# Side-chain swaps in a minibinder against L-2,4-diaminobutyric acid acetyltransferase

How does a small helical protein grip a surface that offers few large hydrophobic side chains? This site on L-2,4-diaminobutyric acid acetyltransferase, from Gammaproteobacteria, mixes small residues, polar loops and arginines, and any polar group that a binder buries must give up its bonds to water.

Target sequence: MFRHPTIQDAPKIWQLVKESGTLDLNSTYCYLILCKHFTDACLVADNNDEILAFVTGYRLPTAPHSLFIWQIAVSPQARGKGLALSMLKELLRRNADHKVTFLETTVSPSNTASRALFNSLARDLNTELVEIPGFDESLFPTGNHESEPFLRLGPFEAKNLQ

Starting binder, 71 residues: SRLRRRLLRQIDSNTDQLADIYGEDPAEMDARMREARAIAEDGSLSDDEARARVREKFDEVVDIAREYNNQ

Co-folded model of the target and the binder:
């Protein structure tokens, strides 16, 4: 079942990110803030109090018709069911009342699956996906972080999702 | 090596997530992931060369996805 998270979900989301091995692990405090203040732009897949998947993000404060996707992950036990794509579509349906017509994200070059996921979403939204320069490697002080190219999908009307 | 283990985790994660999105079609994506694994496991390559060639396979998968979605 898809639902917006509460602050009680933040430790479980943190644990899922940690177990991914590939996503940047933020502080639990970051996930608490997202769940408390940005819950409308986040979603979890809940099965009997187990979080099988999540998406975190927020509507851009300076462009509130654009939804930014920060992180998305599916538990290994829940893979193979199209859950990531279903969750993104449900999140967009739930944000149609906010007139969200663009989706934006960043995806590192090594994350092929996320790039493919957003291409599939663009197809289902019947819209274009554009890649533009994002956060250059030099902006990451430790020097061990890939660049984060920017992906933008839109315009679309989420009410037309099937 | 630590790099080779990282590459293999990226390949495994991508493989699992691509199967979630596309199932077994298109078969060319699976082929590219198998090639990436062979590169990551090839002890004759330097770590820098293995990383670069695995990245090329990842880029090819994105191109395949783009073409598949346009059909």
């Amino acid at each position: 079942m898809f639902r917006h998270p509460t602050i009680q979900d933040a430790p479980k989301i943190w644990q899922l990110v940690k177990e991914s091995g590939t996503l940047d692990l933020n502080s639990t405090y970051c996930y608490l803030i997202l769940c408390k203040h940005f819950t409308d732009a986040c979603l979890v897949a809940d099965n009997n109090d187990e979080i099988l998947a999540f998406v975190t993000g927020y509507r851009l404060p300076t462009a509130p018709h654009s939804l930014f996707i920060w992180q998305i992950a599916v538990s290994p036990q829940a893979r193979g069911k199209g859950l990531a794509l279903s969750m993104l579509k449900e999140l967009l349906r739930r944000n149609a009342d906010h007139k969200v017509t663009f989706l934006e994200t960043t995806v590192s070059p090594s994350n092929t699956a996320s790039r493919a996921l957003f291409n599939s979403l663009a197809r289902d939204l019947n819209t274009e996906l554009v890649e533009i320069p994002g956060f250059d490697e030099s902006l990451f002080p430790t020097g061990n972080h890939e660049s984060e190219p920017f992906l933008r999908l839109g315009p679309f009307e989420a009410k037309n999702l099937q | 090596s630590r790099l080779r283990r990282r590459l293999l985790r990226q390949i495994d994660s991508n493989t699992d997530q691509l199967a979630d999105i596309y199932g077994e079609d298109p078969a060319e994506m699976d082929a590219r992931m198998r090639e990436a694994r062979a590169i990551a496991e090839d002890g004759s390559l330097s770590d820098d060369e293995a990383r670069a060639r695995v990245r090329e396979k990842f880029d090819e998968v994105v191109d395949i996805a783009r073409e598949y979605n346009n059909q």

All structures and binding effects described here are computed predictions, and none has been measured. Each mutant is built on, and compared with, the current lead, initially the starting binder. Target residues are always labelled as such; all others belong to the binder.

## Mutant 1: V62P

V62P ranks lower and is dropped. Neither design has a reliably placed interface to inspect, though proline may disturb helix 3 because it cannot donate a backbone hydrogen bond.

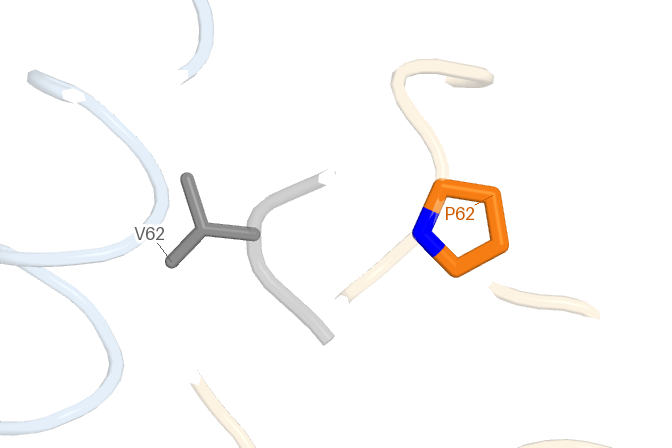
V62P, with the old binder overlaid on the new pose, the old side chain gray and the new orange; target residues, blue in other close-ups, are too distant to appear. Dashes in these pictures mark polar contacts in a single prediction; the discussion ignores those that don't recur across predictions.

## Mutant 2: D20E, R66S

D20E with R66S leaves predicted binding about unchanged, so the starting binder stays. One swap lengthens an acid on helix 1 and the other removes a positive charge from helix 3, but the binder's placement remains uncertain.

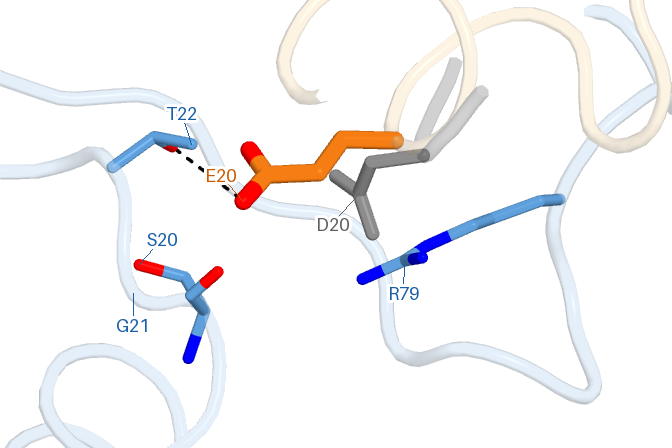
D20E near target S20, G21, T22 and R79, with the old binder overlaid.

## Mutant 3: Q10N, S13L, R55F, F58L

The predicted effect of these four swaps is negative, and none is kept. S13L and R55F add hydrophobic surface to helices 1 and 3, but without a trustworthy complex, contacts cannot explain the result.

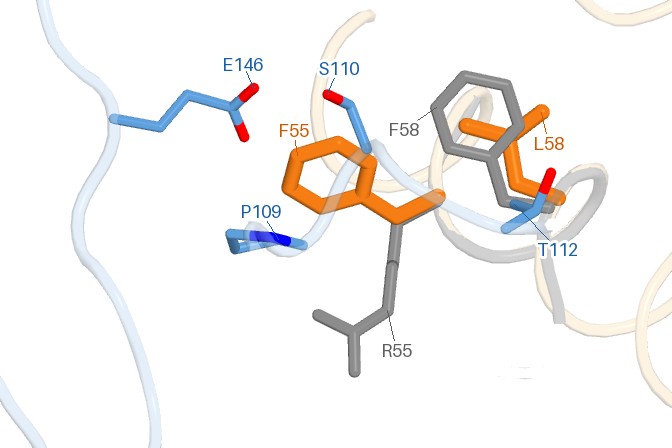
R55F and F58L near target P109, S110, T112 and E146, with the old binder overlaid.

## Mutant 4: R55Q, N69A

With R55Q and N69A, predicted binding is far stronger, and this becomes the current lead. The binder now has a defined position. On helix 3, Q55 rests against target P109 and hydrogen-bonds to its backbone, while A69 touches target N119. Shedding a positive charge may suit this arginine-bearing surface, and alanine may allow a closer approach, but the contributions cannot be separated.

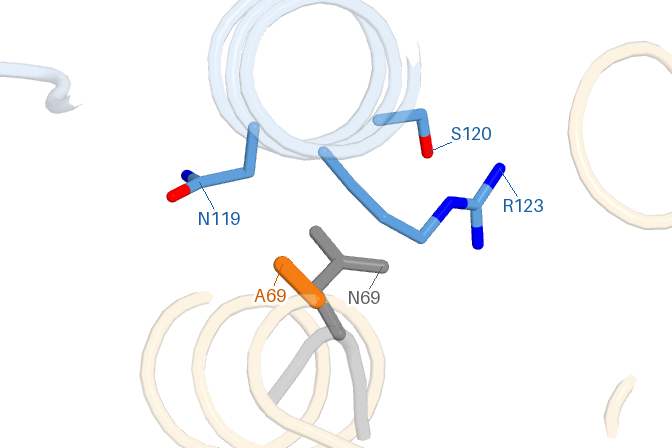
N69A beside target N119, S120 and R123.

## Mutant 5: S13L, D20N, Y22Q, V62Y

This combination ranks far lower and is discarded. D20 hydrogen-bonds to the backbone of target G80, K81 and G82, whereas neutral N20 loses those bonds. Q22 gives up tyrosine's contact with target A116, and both position 62's packing and N14's hydrogen bond with target T112 disappear. These losses plausibly outweigh L13's fuller contact with target T22.

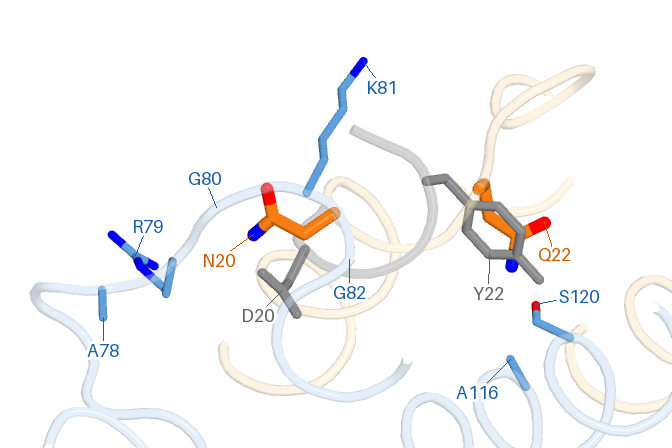
D20N and Y22Q with target R79 through G82, A116 and S120.

## Mutant 6: F58H

F58H is superior by the score and carries forward. Both rings lie against target S110 and T112, but the smaller, more polar histidine may better suit these hydroxyl-bearing neighbours. V61 also gains contact with target T112, while Q10 trades a hydrogen bond to target S110 for packing against target N111.

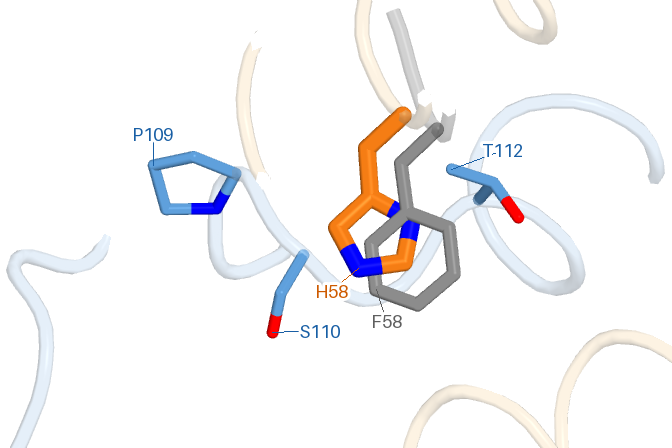
F58H beside target P109, S110 and T112.

## Mutant 7: D16N, Y22F, R66L, Y68F

Predicted binding is far weaker with these swaps, so the current lead stands. Two salt bridges vanish, from D16 to target R79 and from R66 to target E131. F22 still meets target A116, but V61, A65 and A69 lose their packing. Any relief from removing R66's charge near target R115 seems too small to compensate.

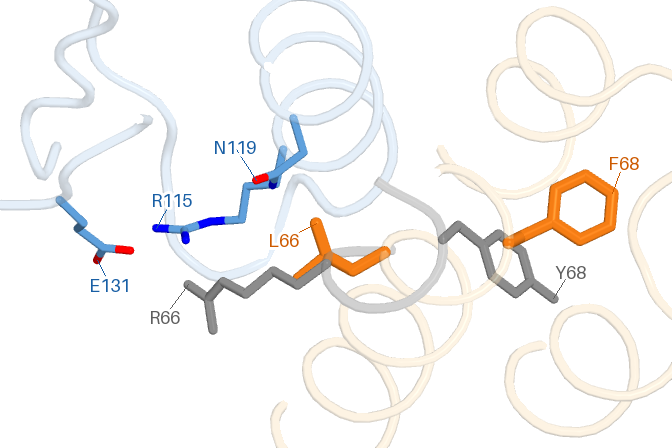
R66L and Y68F with target R115, N119 and E131.

## Mutant 8: T15S, D25L, V62N, A65I

The predicted effect is positive, and all four swaps join the current lead. Where V62 only packs, N62 hydrogen-bonds to target R115 and the backbone of target P109. A65 reaches only target A116, while the larger I65 also meets target T112, R115 and N119. Positions 15 and 25 make no lasting target contact, so the helix 3 pair is the likelier source of the gain.

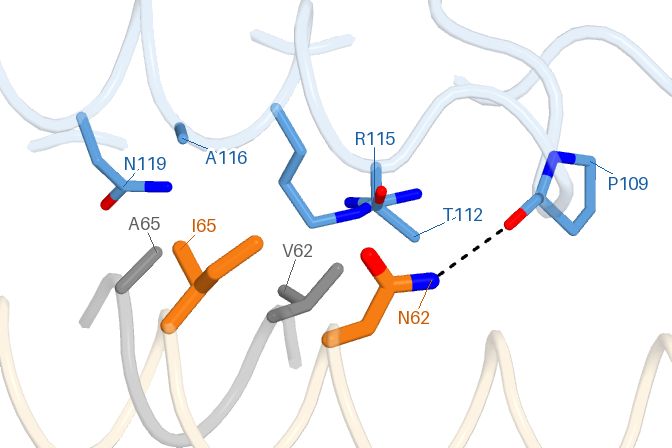
A65I and V62N against target P109, T112, R115, A116 and N119.

## Mutant 9: N14D, D16Q, L18N, I21V

These helix 1 swaps rank far lower and are rejected. The binder can no longer be placed reliably. In the current lead, N14 hydrogen-bonds to the backbone of target S110, T112 and A113, and D16 pairs with target R79. L18 covers target A113, and I21 covers target A116 and L117. Disturbing polar anchors and hydrophobic packing together probably removes too much support.

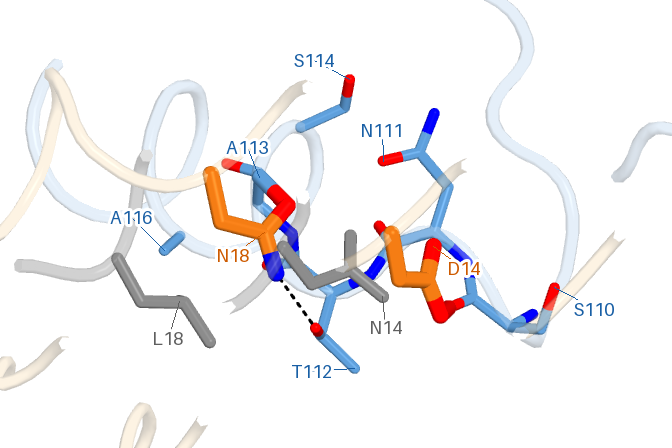
N14D and L18N near target S110 through S114 and A116.

## Mutant 10: R9N, V61L

R9N with V61L is inferior by the score and is set aside. The shorter N9 loses a hydrogen bond to the backbone of target G21. L61 still touches target T112, but Q55 loses its bond to target P109, and I65 loses contact with target R115 and N119, suggesting that helix 3 shifts.

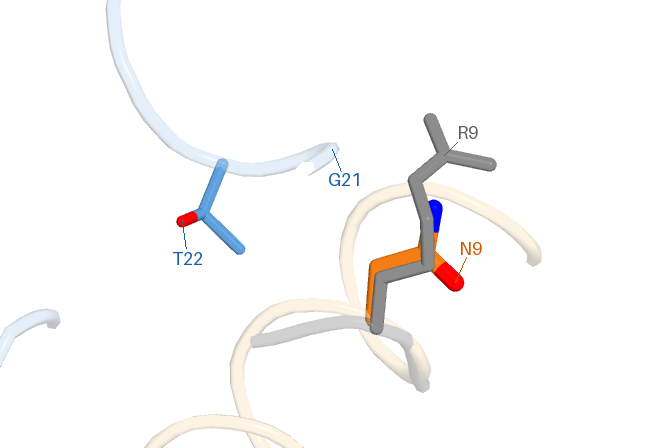
R9N beside target G21 and T22.

## Mutant 11: D20Q, Q71F

D20Q and Q71F weaken predicted binding, and neither is retained. Q20 keeps the backbone bond to target G80 but loses those to target K81 and G82. A carboxylate can accept bonds from several backbone NH groups, which a neutral amide probably does less well. Position 71 loses only a glancing contact with target R123.

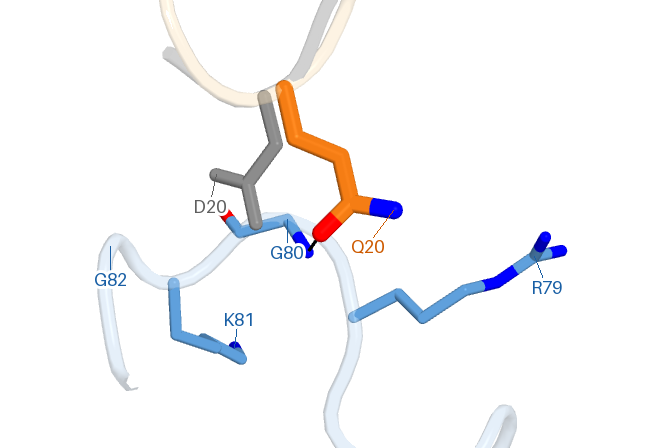
D20Q at target R79, G80, K81 and G82.

## Mutant 12: Q17E, D20E, Y22V, R66Y

This set ranks lower, leaving the current lead in place. E17 gains a salt bridge to target R79, and E20 still bonds to the backbone around target G80. However, V22 only grazes target A116, and Y66 loses the bridge to target E131. The new charge pair apparently cannot repay these losses.

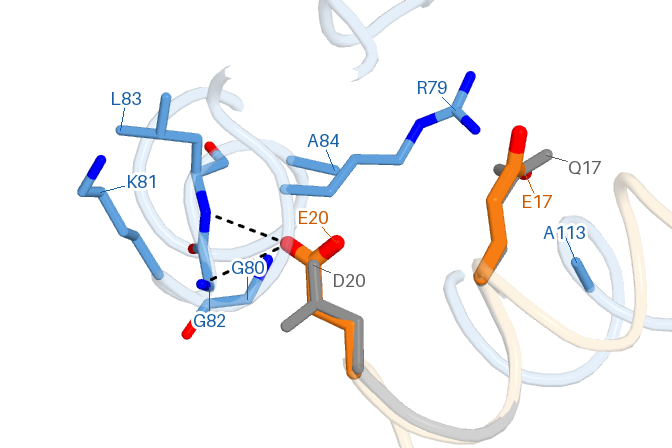
D20E and Q17E with target R79 through A84 and A113.

## Mutant 13: I21S, N62L

I21S with N62L has a negative predicted effect and is dropped. Small, polar S21 scarcely reaches target A116 and L117, which isoleucine covers. L62 packs against target T112 and R115 but cannot make asparagine's side-chain hydrogen bonds. Either change could account for the decline.

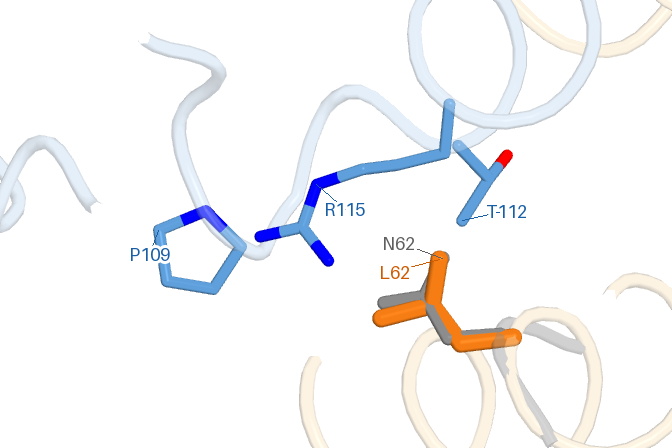
N62L beside target P109, T112 and R115.

## Mutant 14: M33L, H58Y, N62V, I65A

Predicted binding is weaker for this mutant, which is not kept. Reverting positions 62 and 65 removes N62's hydrogen bonds and most of I65's packing, supporting the interpretation of mutant 8. Y58 retains histidine's partners and L33 has no stable target contact, although neither can be cleared of blame.

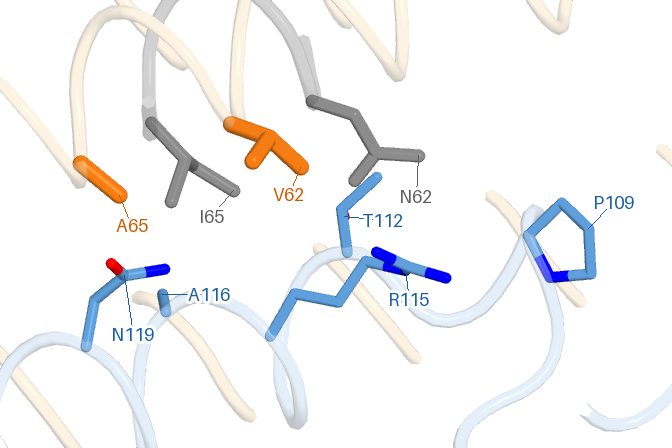
I65A and N62V against target P109, T112, R115, A116 and N119.

## Mutant 15: R9N

Alone, R9N ranks about the same, and the current lead keeps R9. The backbone bond to target G21 is lost again, so it appears dispensable. Mutant 10's decline therefore probably comes from V61L, either by itself or in combination with R9N.

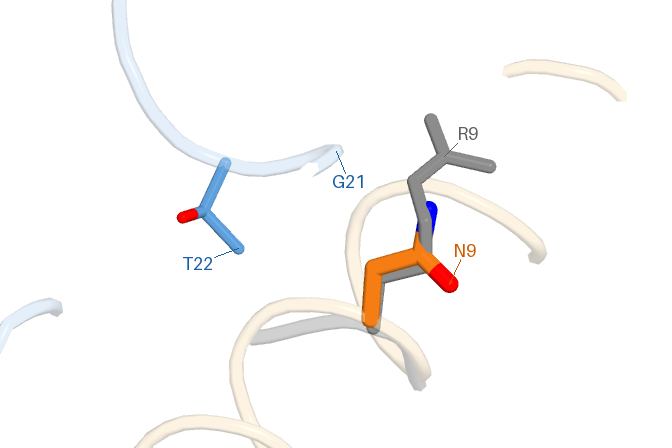
R9N near target G21 and T22.

## Mutant 16: L18K, A69L

L18K with A69L is far inferior by the score and is discarded. K18 adds a hydrogen bond to target T112 and L69 reaches target S120, yet N62 loses target R115 and I65 loses target T112. Burying lysine's charge may be costly, or the bulkier leucine may displace helix 3.

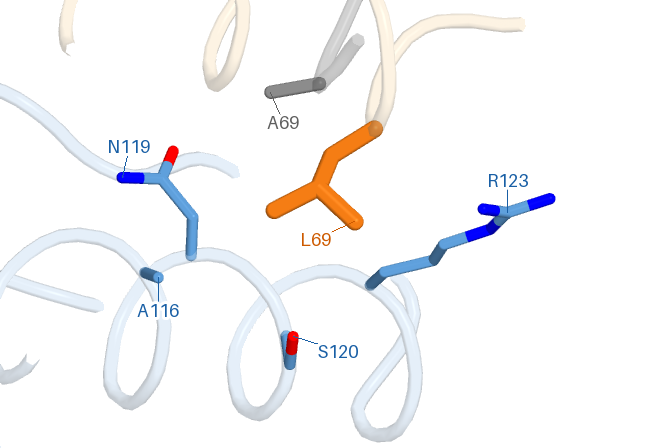
A69L beside target A116, N119, S120 and R123.

## Mutant 17: H58K

H58K makes predicted binding far weaker, so histidine stays. Lysine still touches target S110 and T112, while R9 loses target G21 and Q10 loses target S110. These changes hardly explain so large an effect. A compact, mostly neutral ring may fit here better than a flexible, charged chain.

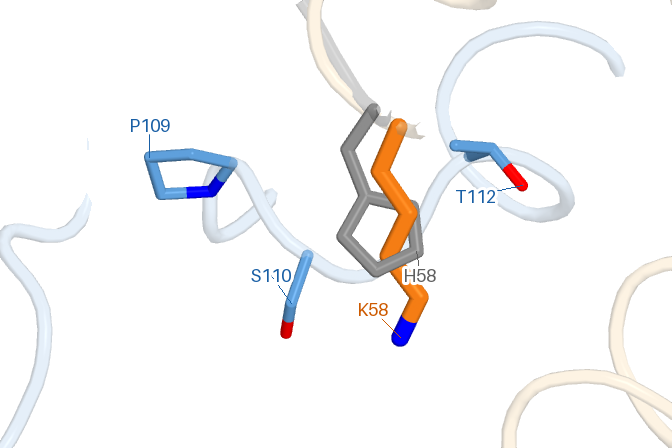
H58K beside target P109, S110 and T112.

## Mutant 18: Q10E, N14Q, L18T, R66Y

The predicted effect is strongly negative, and the swaps are rejected. No dependable complex emerges. Glutamine's extra methylene may misalign N14's hydrogen bonds, threonine offers target A113 less hydrophobic surface, and tyrosine cannot replace R66's salt bridge. E10 also introduces a charge where Q10 meets target S110, so no single cause can be assigned.

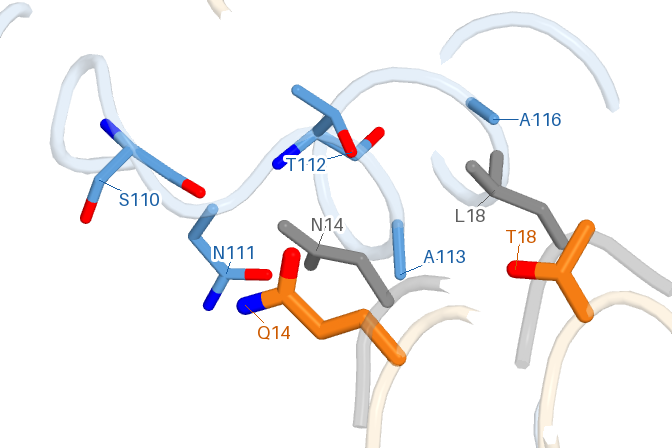
N14Q and L18T overlaid on the earlier pose, near target S110 through A113 and A116.

## The overall best design

Mutant 8 is the best design, carrying T15S, D25L, R55Q, F58H, V62N, A65I and N69A. It ranks far higher than the starting binder, and its interface is predicted with confidence.

Final sequence: SRLRRRLLRQIDSNSDQLADIYGELPAEMDARMREARAIAEDGSLSDDEARARVQEKHDEVNDIIREYANQ

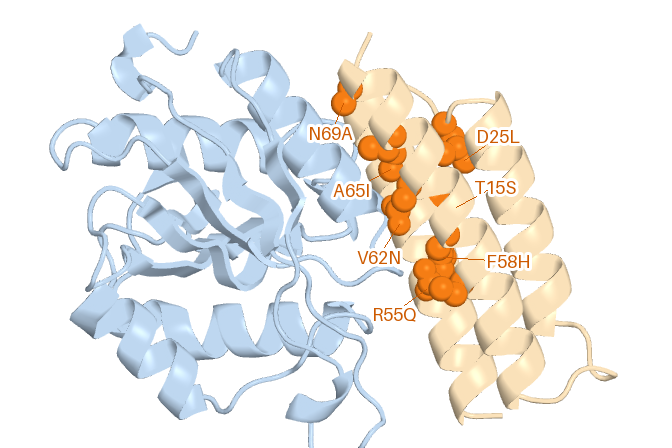
The final complex, with the target pale blue, the binder pale orange and side chains that differ from the start as orange spheres.

## What this target wants from a binder

The predictions favor polar side chains that bond to the target's backbone, with hydrophobic packing along the target helix from T112 to N119.

On helix 1, they favor a short amide at 14, a carboxylate at 20 for target G80 through G82, and an acid at 16 for target R79. L18, I21 and Y22 supply the packing. These preferences are inferred from grouped swaps, so each is tentative.

On helix 3, the clearest preference is histidine at 58, which outranks both phenylalanine and lysine in single swaps. Grouped swaps support amides at 55 and 62 for the backbone of target P109, valine at 61, isoleucine at 65, arginine at 66 for target E131, and a small residue at 69.

The predictions argue against neutralizing D20, removing the salt bridges, making 18 or 21 polar, placing lysine at 58 or proline at 62, and enlarging 61 or 69.